Biochemist: The target is nucleoside-triphosphatase BRD00_11515, from Halobacteria: MPNNYLVTGPPRSGKTTVLCRVVDRCDADGYRVGGTVCPELRSGGDRVGFAVEDVTTGDRRVMAHVDRTAGLSVGKYRVDTTALDALCRTAFSRSLADADLAVVDEIAPMQVHSDEFVRGVRRILDGDRPVVAALHHTSTAGFIGEVRDRGDAELFEVTGATRDDLPGTLADRIRAVA

The starting minibinder is: MERLMTAEDARRIAEAMIEFKREHGRRATYEDVLRRVRPPRGEWSWEDVLNDFHIRRYLRRVGGYPPER

Folding the sequences together gives this model.
């Protein structure tokens, strides 16, 4: 029975909302939820960057920002791989030690520039605990492609037709294997 | 670059909002929060609070206190 549940779909299809609703259901069931999420950073209503956040502790770092002058470019943002490495190292170590399940939002081009993100996610996916991860919709390259091709993962597409039911479906999968 | 709201800020804000509701029987406003939690140099807004993953999650966990959107 697969224990890795991948959620994919185009931008703004509701992937993050689905993952948040899964977290809410797992919290209500008393599960310890680990992993990472990448919230938007906004200034005056405009998106100016992203943070990376430890789901367990709420610890967070700026992952990418329009004002950053150093680092690799992804779109209009410069990525801080040092911050990603630092946050991911501790977040995934904590998840492996203490979590009943892990959530990763998102396995995507910005995040895979971090060696600690890739290493940590691979270790989480290789384990026995349930994982729910948002996966970049179209990329098939590198680590994103590797994750998409895993034989131990089940892929769910977020659409207008599935969005409202997916959190319940995923929570049921988690209960069956947790 | 604007200062990122820390995990400690988020925890203090969430606790203040929960305590306020318990004491007053209504959801806290931004001004109610400011009276209880010293803001970090004015570098976050009510929108930042309402959209914060950790704050929203904590409030929902403690009994149906979803932030207003």

Structural biologist: Every structure and change in binding we discuss is predicted, not measured.

Biochemist: The first mutant changes methionine 5 to tyrosine and arginine 57 to phenylalanine. Met5's backbone hydrogen-bonds to target Arg60, while Arg57 lies against target Val23, forms a salt bridge with Asp27 and hydrogen-bonds to Val55's backbone. Does predicted binding get worse or better?

Structural biologist: Much worse, most likely, and no reliable bound arrangement emerges. Phenylalanine can make neither of arginine's polar interactions, though Tyr5 may share the blame.

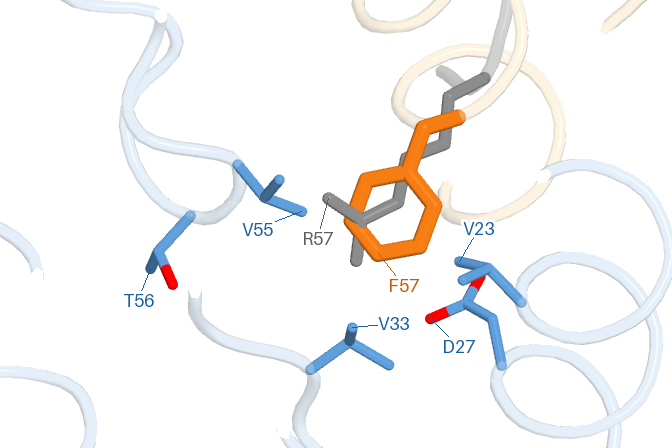
Arginine 57 to phenylalanine near target Val23, Asp27 and Val55, with the old side chain gray, the new one orange and target residues blue. In every panel, a dashed line is a polar contact in that particular model; the text goes by what most predictions agree on, which may be fewer bonds.

Biochemist: Binder Phe53 rests against target Cys20, Val37, Glu53 and Val55. How would you rate phenylalanine 53 to tyrosine?

Structural biologist: Very harmful, by prediction, with no convincing placement on the target. Tyrosine adds only a hydroxyl, so this largely nonpolar site probably lacks room or a hydrogen-bond partner for it.

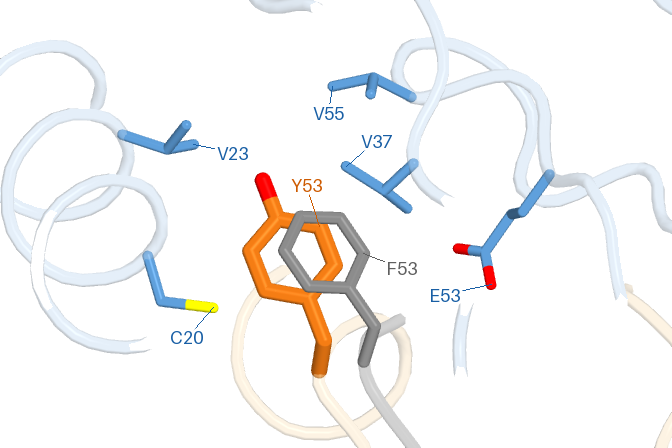
Phenylalanine 53 to tyrosine among target Cys20, Val37, Glu53 and Val55.

Biochemist: Take aspartate 9 to glutamate with leucine 34 to methionine, in the binder's first and second helices. Neither original residue consistently touches the target. Improvement or regression?

Structural biologist: A predicted improvement, and this becomes the current lead. Neither new residue makes steady contact either, so the contacts don't explain the gain, and I can't credit one replacement over the other.

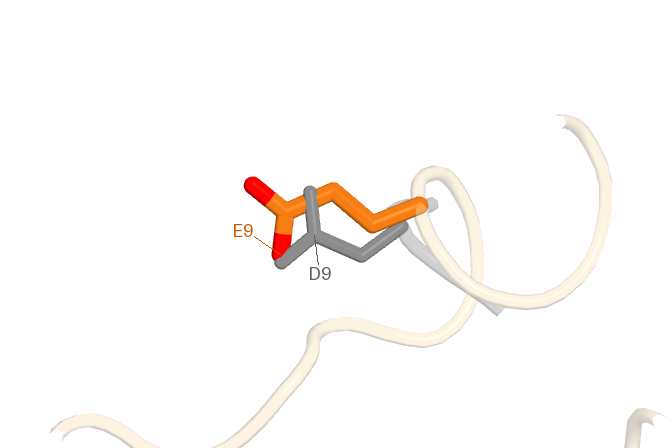
Aspartate 9 to glutamate, with no target residue close enough to draw.

Biochemist: On that lead, consider leucine 4 to isoleucine and aspartate 52 to glutamate. Both sit in binder loops, Leu4 against target Ala51, Arg60 and Arg61, and Asp52 in a salt bridge with target Arg60. Is binding expected to strengthen or weaken?

Structural biologist: To weaken sharply, leaving the docking uncertain. Both replacements preserve chemistry but alter shape. A longer acid might misplace the salt bridge, though the pair doesn't isolate that.

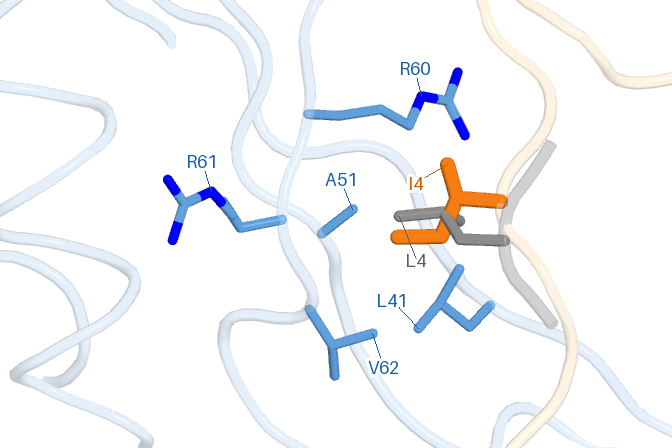
Leucine 4 to isoleucine beside target Leu41, Ala51, Arg60, Arg61 and Val62.

Biochemist: How do you rate leucine 4 to aspartate alone, at that same patch?

Structural biologist: Severely harmful, most likely; the model finds no dependable fit. Nearby arginines make an acid tempting, but their stems are hydrocarbon, and I infer that this spot wants nonpolar packing more than charge.

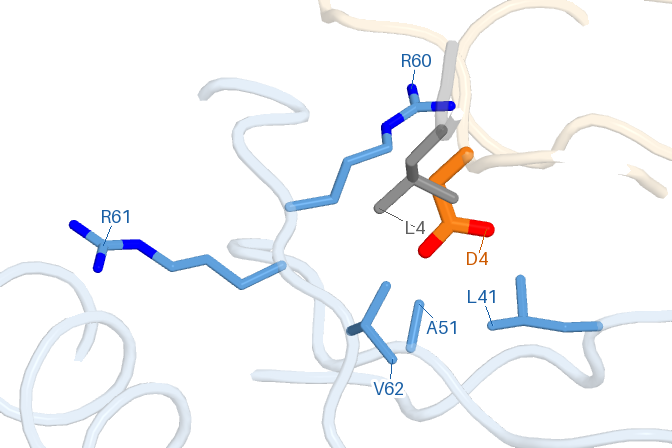
Leucine 4 to aspartate, laid onto the earlier design's pose near target Ala51, Arg60 and Arg61.

Biochemist: Glu47, in the binder's third helix, has no regular target partner. Is glutamate 47 to tyrosine a step forward or back?

Structural biologist: Neither; predicted binding is on par, so it isn't kept. Tyr47 only grazes target Arg42, suggesting a peripheral position. Binder His54 gains hydrogen bonds to target Glu53 and Val55's backbone, and packing against Val55, without net benefit.

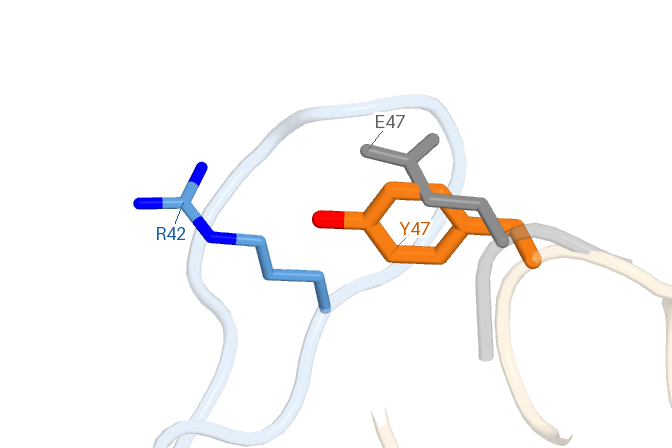
Glutamate 47 to tyrosine near target Arg42.

Biochemist: Returning to the binder residue against target Ala51, Arg60 and Arg61, is leucine 4 to threonine better or worse?

Structural biologist: Far worse in the prediction, with no trustworthy complex. Threonine is uncharged but short and polar, so it probably cannot cover the surface that leucine does.

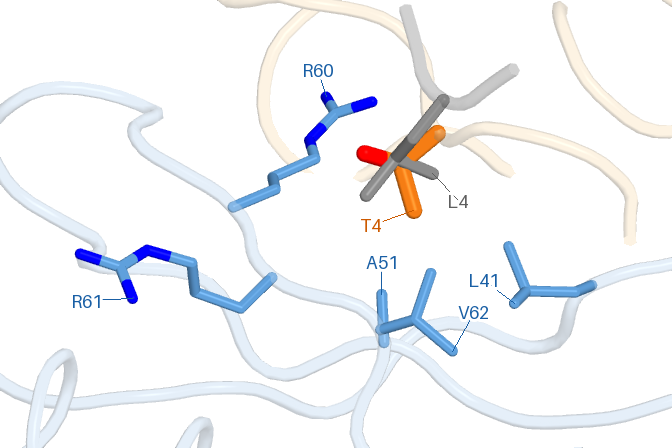
Leucine 4 to threonine beside target Leu41, Ala51, Arg60, Arg61 and Val62.

Biochemist: Ala7, in the binder's first helix, sits against target Gly58. Rate alanine 7 to lysine.

Structural biologist: Strongly harmful to modelled binding, and the binder has no clear placement. Glycine lacks a side chain, allowing a close approach that suits alanine's methyl group. Lysine is probably too large.

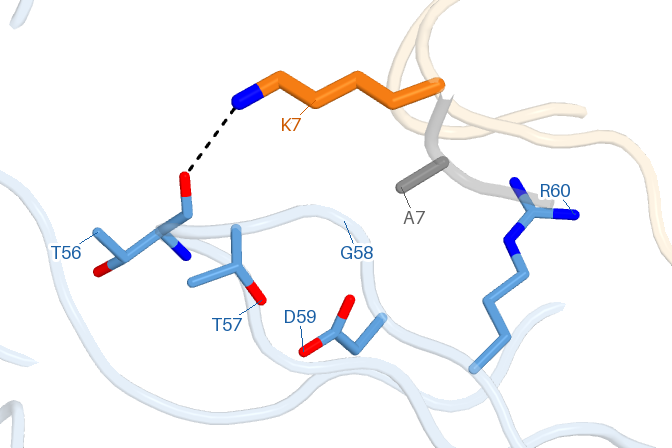
Alanine 7 to lysine near target Thr57, Gly58, Asp59 and Arg60.

Biochemist: Now pair leucine 4 to glutamine with phenylalanine 53 to tyrosine. Leu4 covers target Ala51, Arg60 and Arg61; Phe53 meets Cys20, Val37 and Glu53. Improvement or regression?

Structural biologist: A large predicted regression, without a credible docked structure. Tyr53 was already damaging alone, so this says little about glutamine.

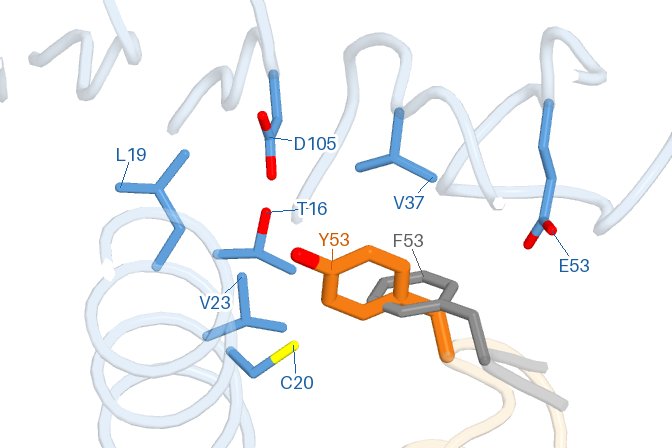
Phenylalanine 53 to tyrosine near target Cys20, Val23, Val37 and Glu53.

Biochemist: His54, in the binder's fourth helix, touches target Gly58. Does histidine 54 to tyrosine make binding worse or better?

Structural biologist: Better, most likely, and it joins Glu9 and Met34 in the current lead. Tyr54 keeps the Gly58 contact and also reaches target Thr57. The larger ring plausibly covers more of that exposed turn.

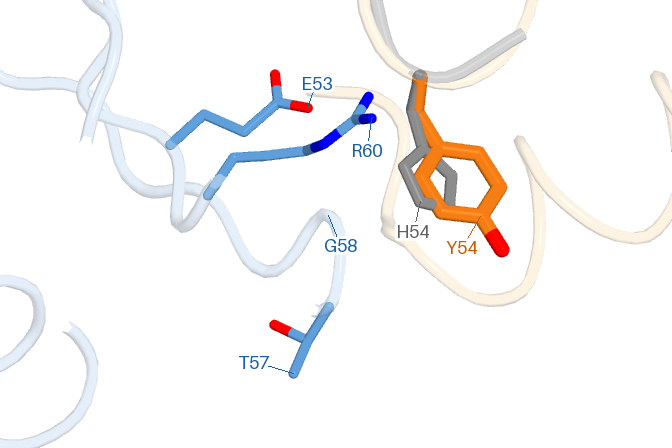
Histidine 54 to tyrosine near target Glu53, Thr57, Gly58 and Arg60.

Biochemist: How would you rate phenylalanine 53 to leucine with tyrosine 54 to arginine? The first ring contacts target Cys20, Val37, Glu53 and Val55, the second Thr57 and Gly58.

Structural biologist: Very harmful, according to the model, and the binder shifts. Leu53 touches only target Val23 and Val55. Arg54 touches Gly58 and hydrogen-bonds to its backbone, but approaches the like-charged target Arg60. Binder Arg56 gains a salt bridge to target Asp24 and binder Arg57 repacks, while Met5 and Ala7 lose their contacts. Poorer filling and repulsion could both contribute.

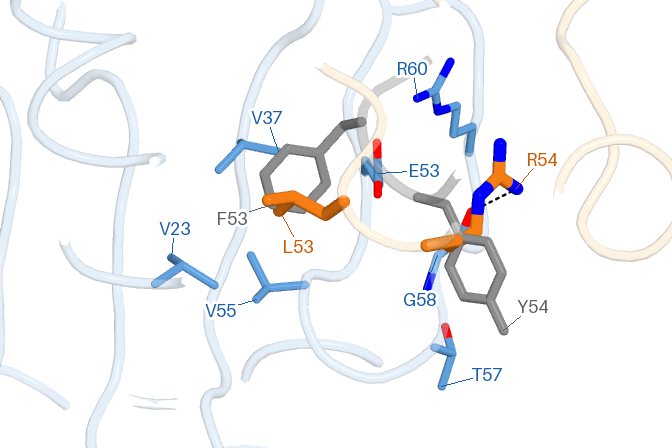
Phenylalanine 53 to leucine and tyrosine 54 to arginine near target Val23, Val55, Gly58 and Arg60.

Biochemist: Binder Thr6 brushes target Arg60, and Ala7 abuts Gly58. Does threonine 6 to arginine with alanine 7 to glutamate advance the lead or set it back?

Structural biologist: A major predicted setback, with no well-defined complex. Long side chains of either charge have now fared badly at position 7, consistent with crowding, although Arg6 might also repel target Arg60.

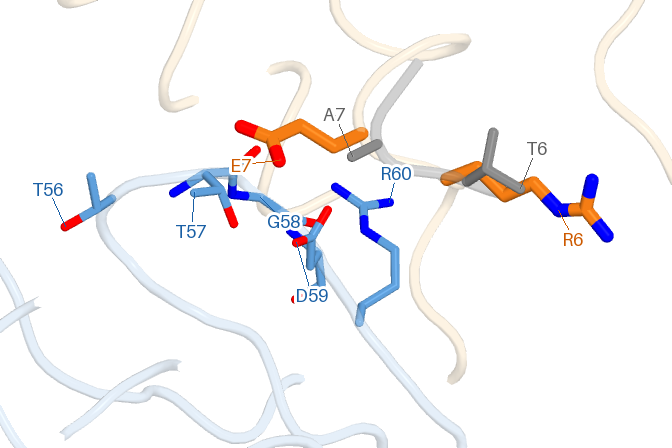
Threonine 6 to arginine and alanine 7 to glutamate, laid onto the earlier design's pose near target Gly58, Asp59 and Arg60.

Biochemist: Next come glutamate 2 to aspartate and methionine 5 to phenylalanine. Binder Glu2 skims target Arg42 and Ser43, and Met5 makes its backbone bond to target Arg60. Worse or better?

Structural biologist: Much worse, I expect, as the docking becomes unreliable. Phenylalanine has the same backbone groups, so the bond alone doesn't explain it. A rigid ring might distort the loop, but Asp2 could matter too.

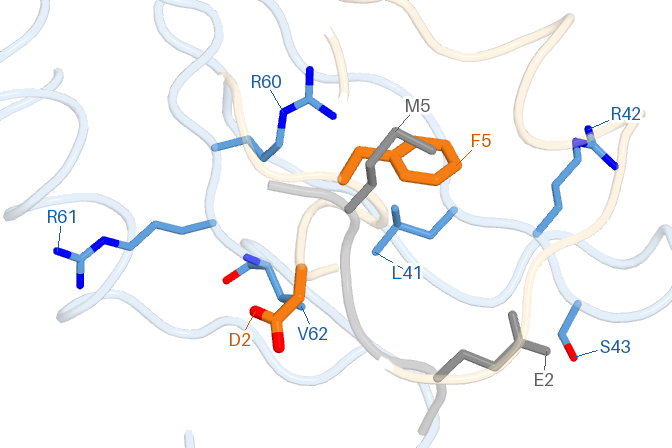
Glutamate 2 to aspartate and methionine 5 to phenylalanine, laid onto the earlier design's pose near target Arg42, Ser43 and Arg60.

Biochemist: At those same two contacts, rate glutamate 2 to lysine with methionine 5 to tyrosine.

Structural biologist: Badly harmful, most likely, again without a believable bound position. Lysine brings positive charge toward target Arg42. Every mutant with a ring at position 5 has also suffered, though always alongside another replacement.

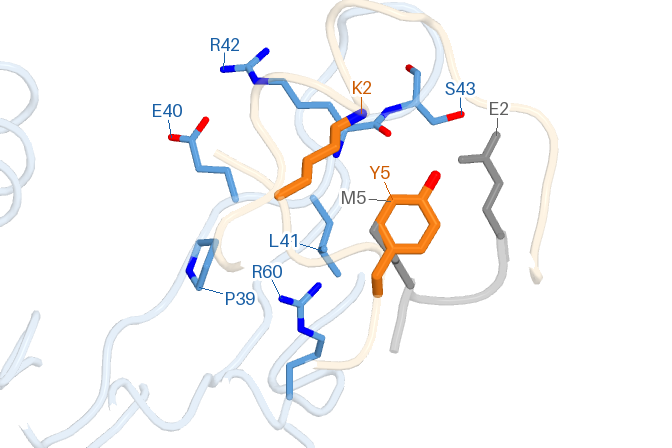
Glutamate 2 to lysine and methionine 5 to tyrosine, laid onto the earlier design's pose near target Arg42, Ser43 and Arg60.

Biochemist: Consider arginine 57 to glycine with arginine 61 to asparagine. Binder Arg57 engages target Val23, Asp27 and Val55, and binder Arg61 leans on Asp27. Improvement or regression?

Structural biologist: A steep computed regression. Neither new residue holds onto the target, and the binder moves, its Phe53 trading target Glu53 for Thr16. Removing both positive charges beside Asp27 probably releases an anchor, and glycine may also loosen the helix.

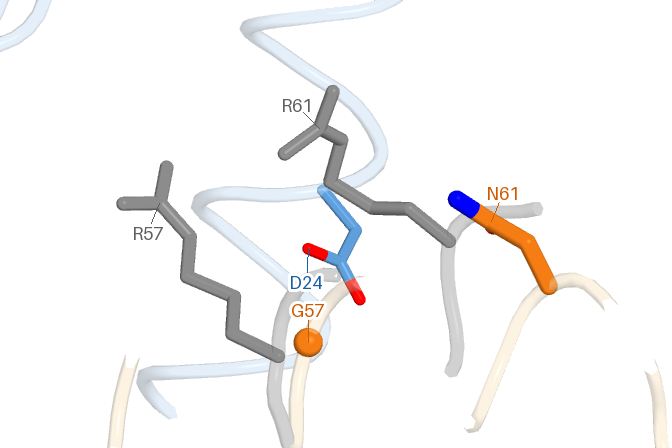
Arginine 57 to glycine and arginine 61 to asparagine near target Asp24, with the old binder laid onto the new pose.

Biochemist: What about tyrosine 54 to asparagine with arginine 61 to lysine? Binder Tyr54 covers target Thr57 and Gly58, and binder Arg61 touches Asp27. Is the prediction better or worse?

Structural biologist: Far worse. Yet Asn54 hydrogen-bonds to target Glu53 and Gly58's backbone, Lys61 still touches Asp27, and binder Leu4 picks up target Leu41. Exposed hydrogen bonds compete with water and may not repay the lost ring, though lysine could contribute to the drop.

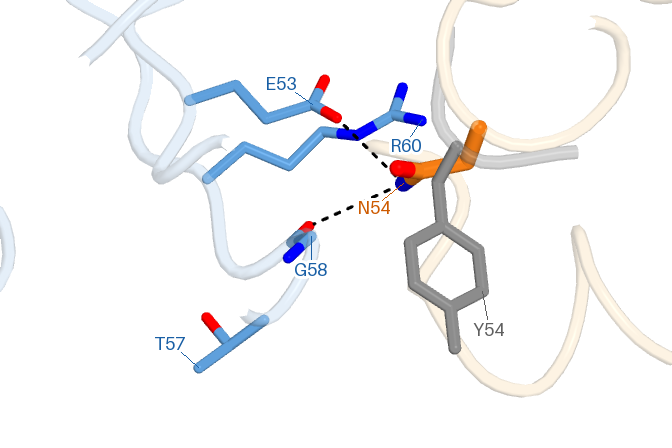
Tyrosine 54 to asparagine near target Glu53, Thr57, Gly58 and Arg60.

Biochemist: Rate leucine 4 to isoleucine with arginine 60 to tyrosine. Leu4 contacts target Ala51, Arg60, Arg61 and Val62, while the binder's own Arg60 packs against target Asp24 and forms a salt bridge with it.

Structural biologist: Neutral, most likely, so the current lead stays. Ile4 swaps target Ala51 for Leu41 and keeps the rest. Tyr60 loses the salt bridge but lies against target Asp24 and Ala28, perhaps compensating through packing. Isoleucine's acceptance here casts suspicion on Glu52 in the earlier pairing, without proving it responsible.

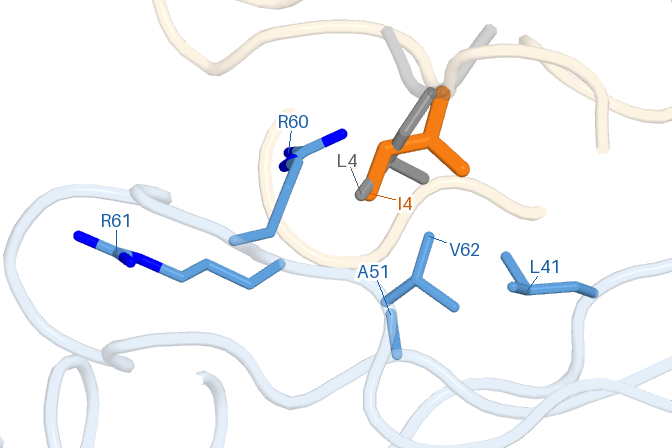
Leucine 4 to isoleucine beside target Leu41, Ala51, Arg60, Arg61 and Val62.

Biochemist: Which design comes out best overall?

Structural biologist: The one carrying aspartate 9 to glutamate, leucine 34 to methionine and histidine 54 to tyrosine. It has a confidently modelled interface and is predicted to bind far better than the start. Its sequence is: MERLMTAEEARRIAEAMIEFKREHGRRATYEDVMRRVRPPRGEWSWEDVLNDFYIRRYLRRVGGYPPER

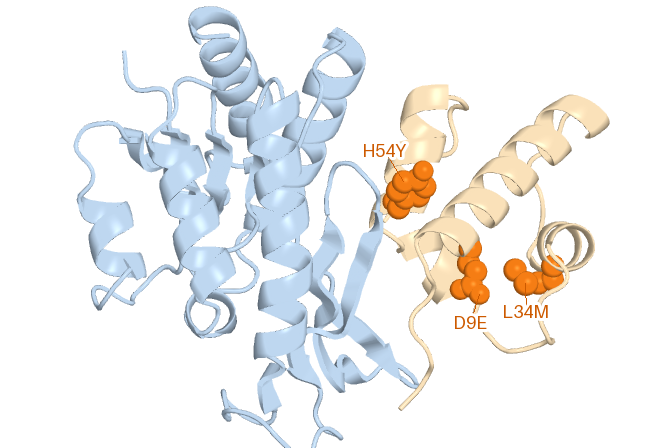
The final complex, with the target pale blue, the binder pale orange and side chains that differ from the start as orange spheres.

Biochemist: What does this target want from a binder?

Structural biologist: The predictions favor a sizeable aliphatic residue at binder position 4, leucine or possibly isoleucine, against the target strand carrying Arg60 to Val62. They favor a small alanine at 7 beside target Gly58, phenylalanine at 53 against Cys20, Val37 and Val55, and tyrosine at 54 across Thr57 and Gly58.

Around that packing, they support keeping binder Arg57 and Arg61 facing target Asp27, and Asp52 and the Met5 backbone engaging target Arg60, although that evidence comes from paired replacements. Binder position 60 appears more forgiving, with arginine or tyrosine beside target Asp24.

They argue against short polar residues at 4, long side chains at 7 and a hydroxyl on the ring at 53, and more tentatively against rings at 5 or giving up the ring at 54 for hydrogen bonds.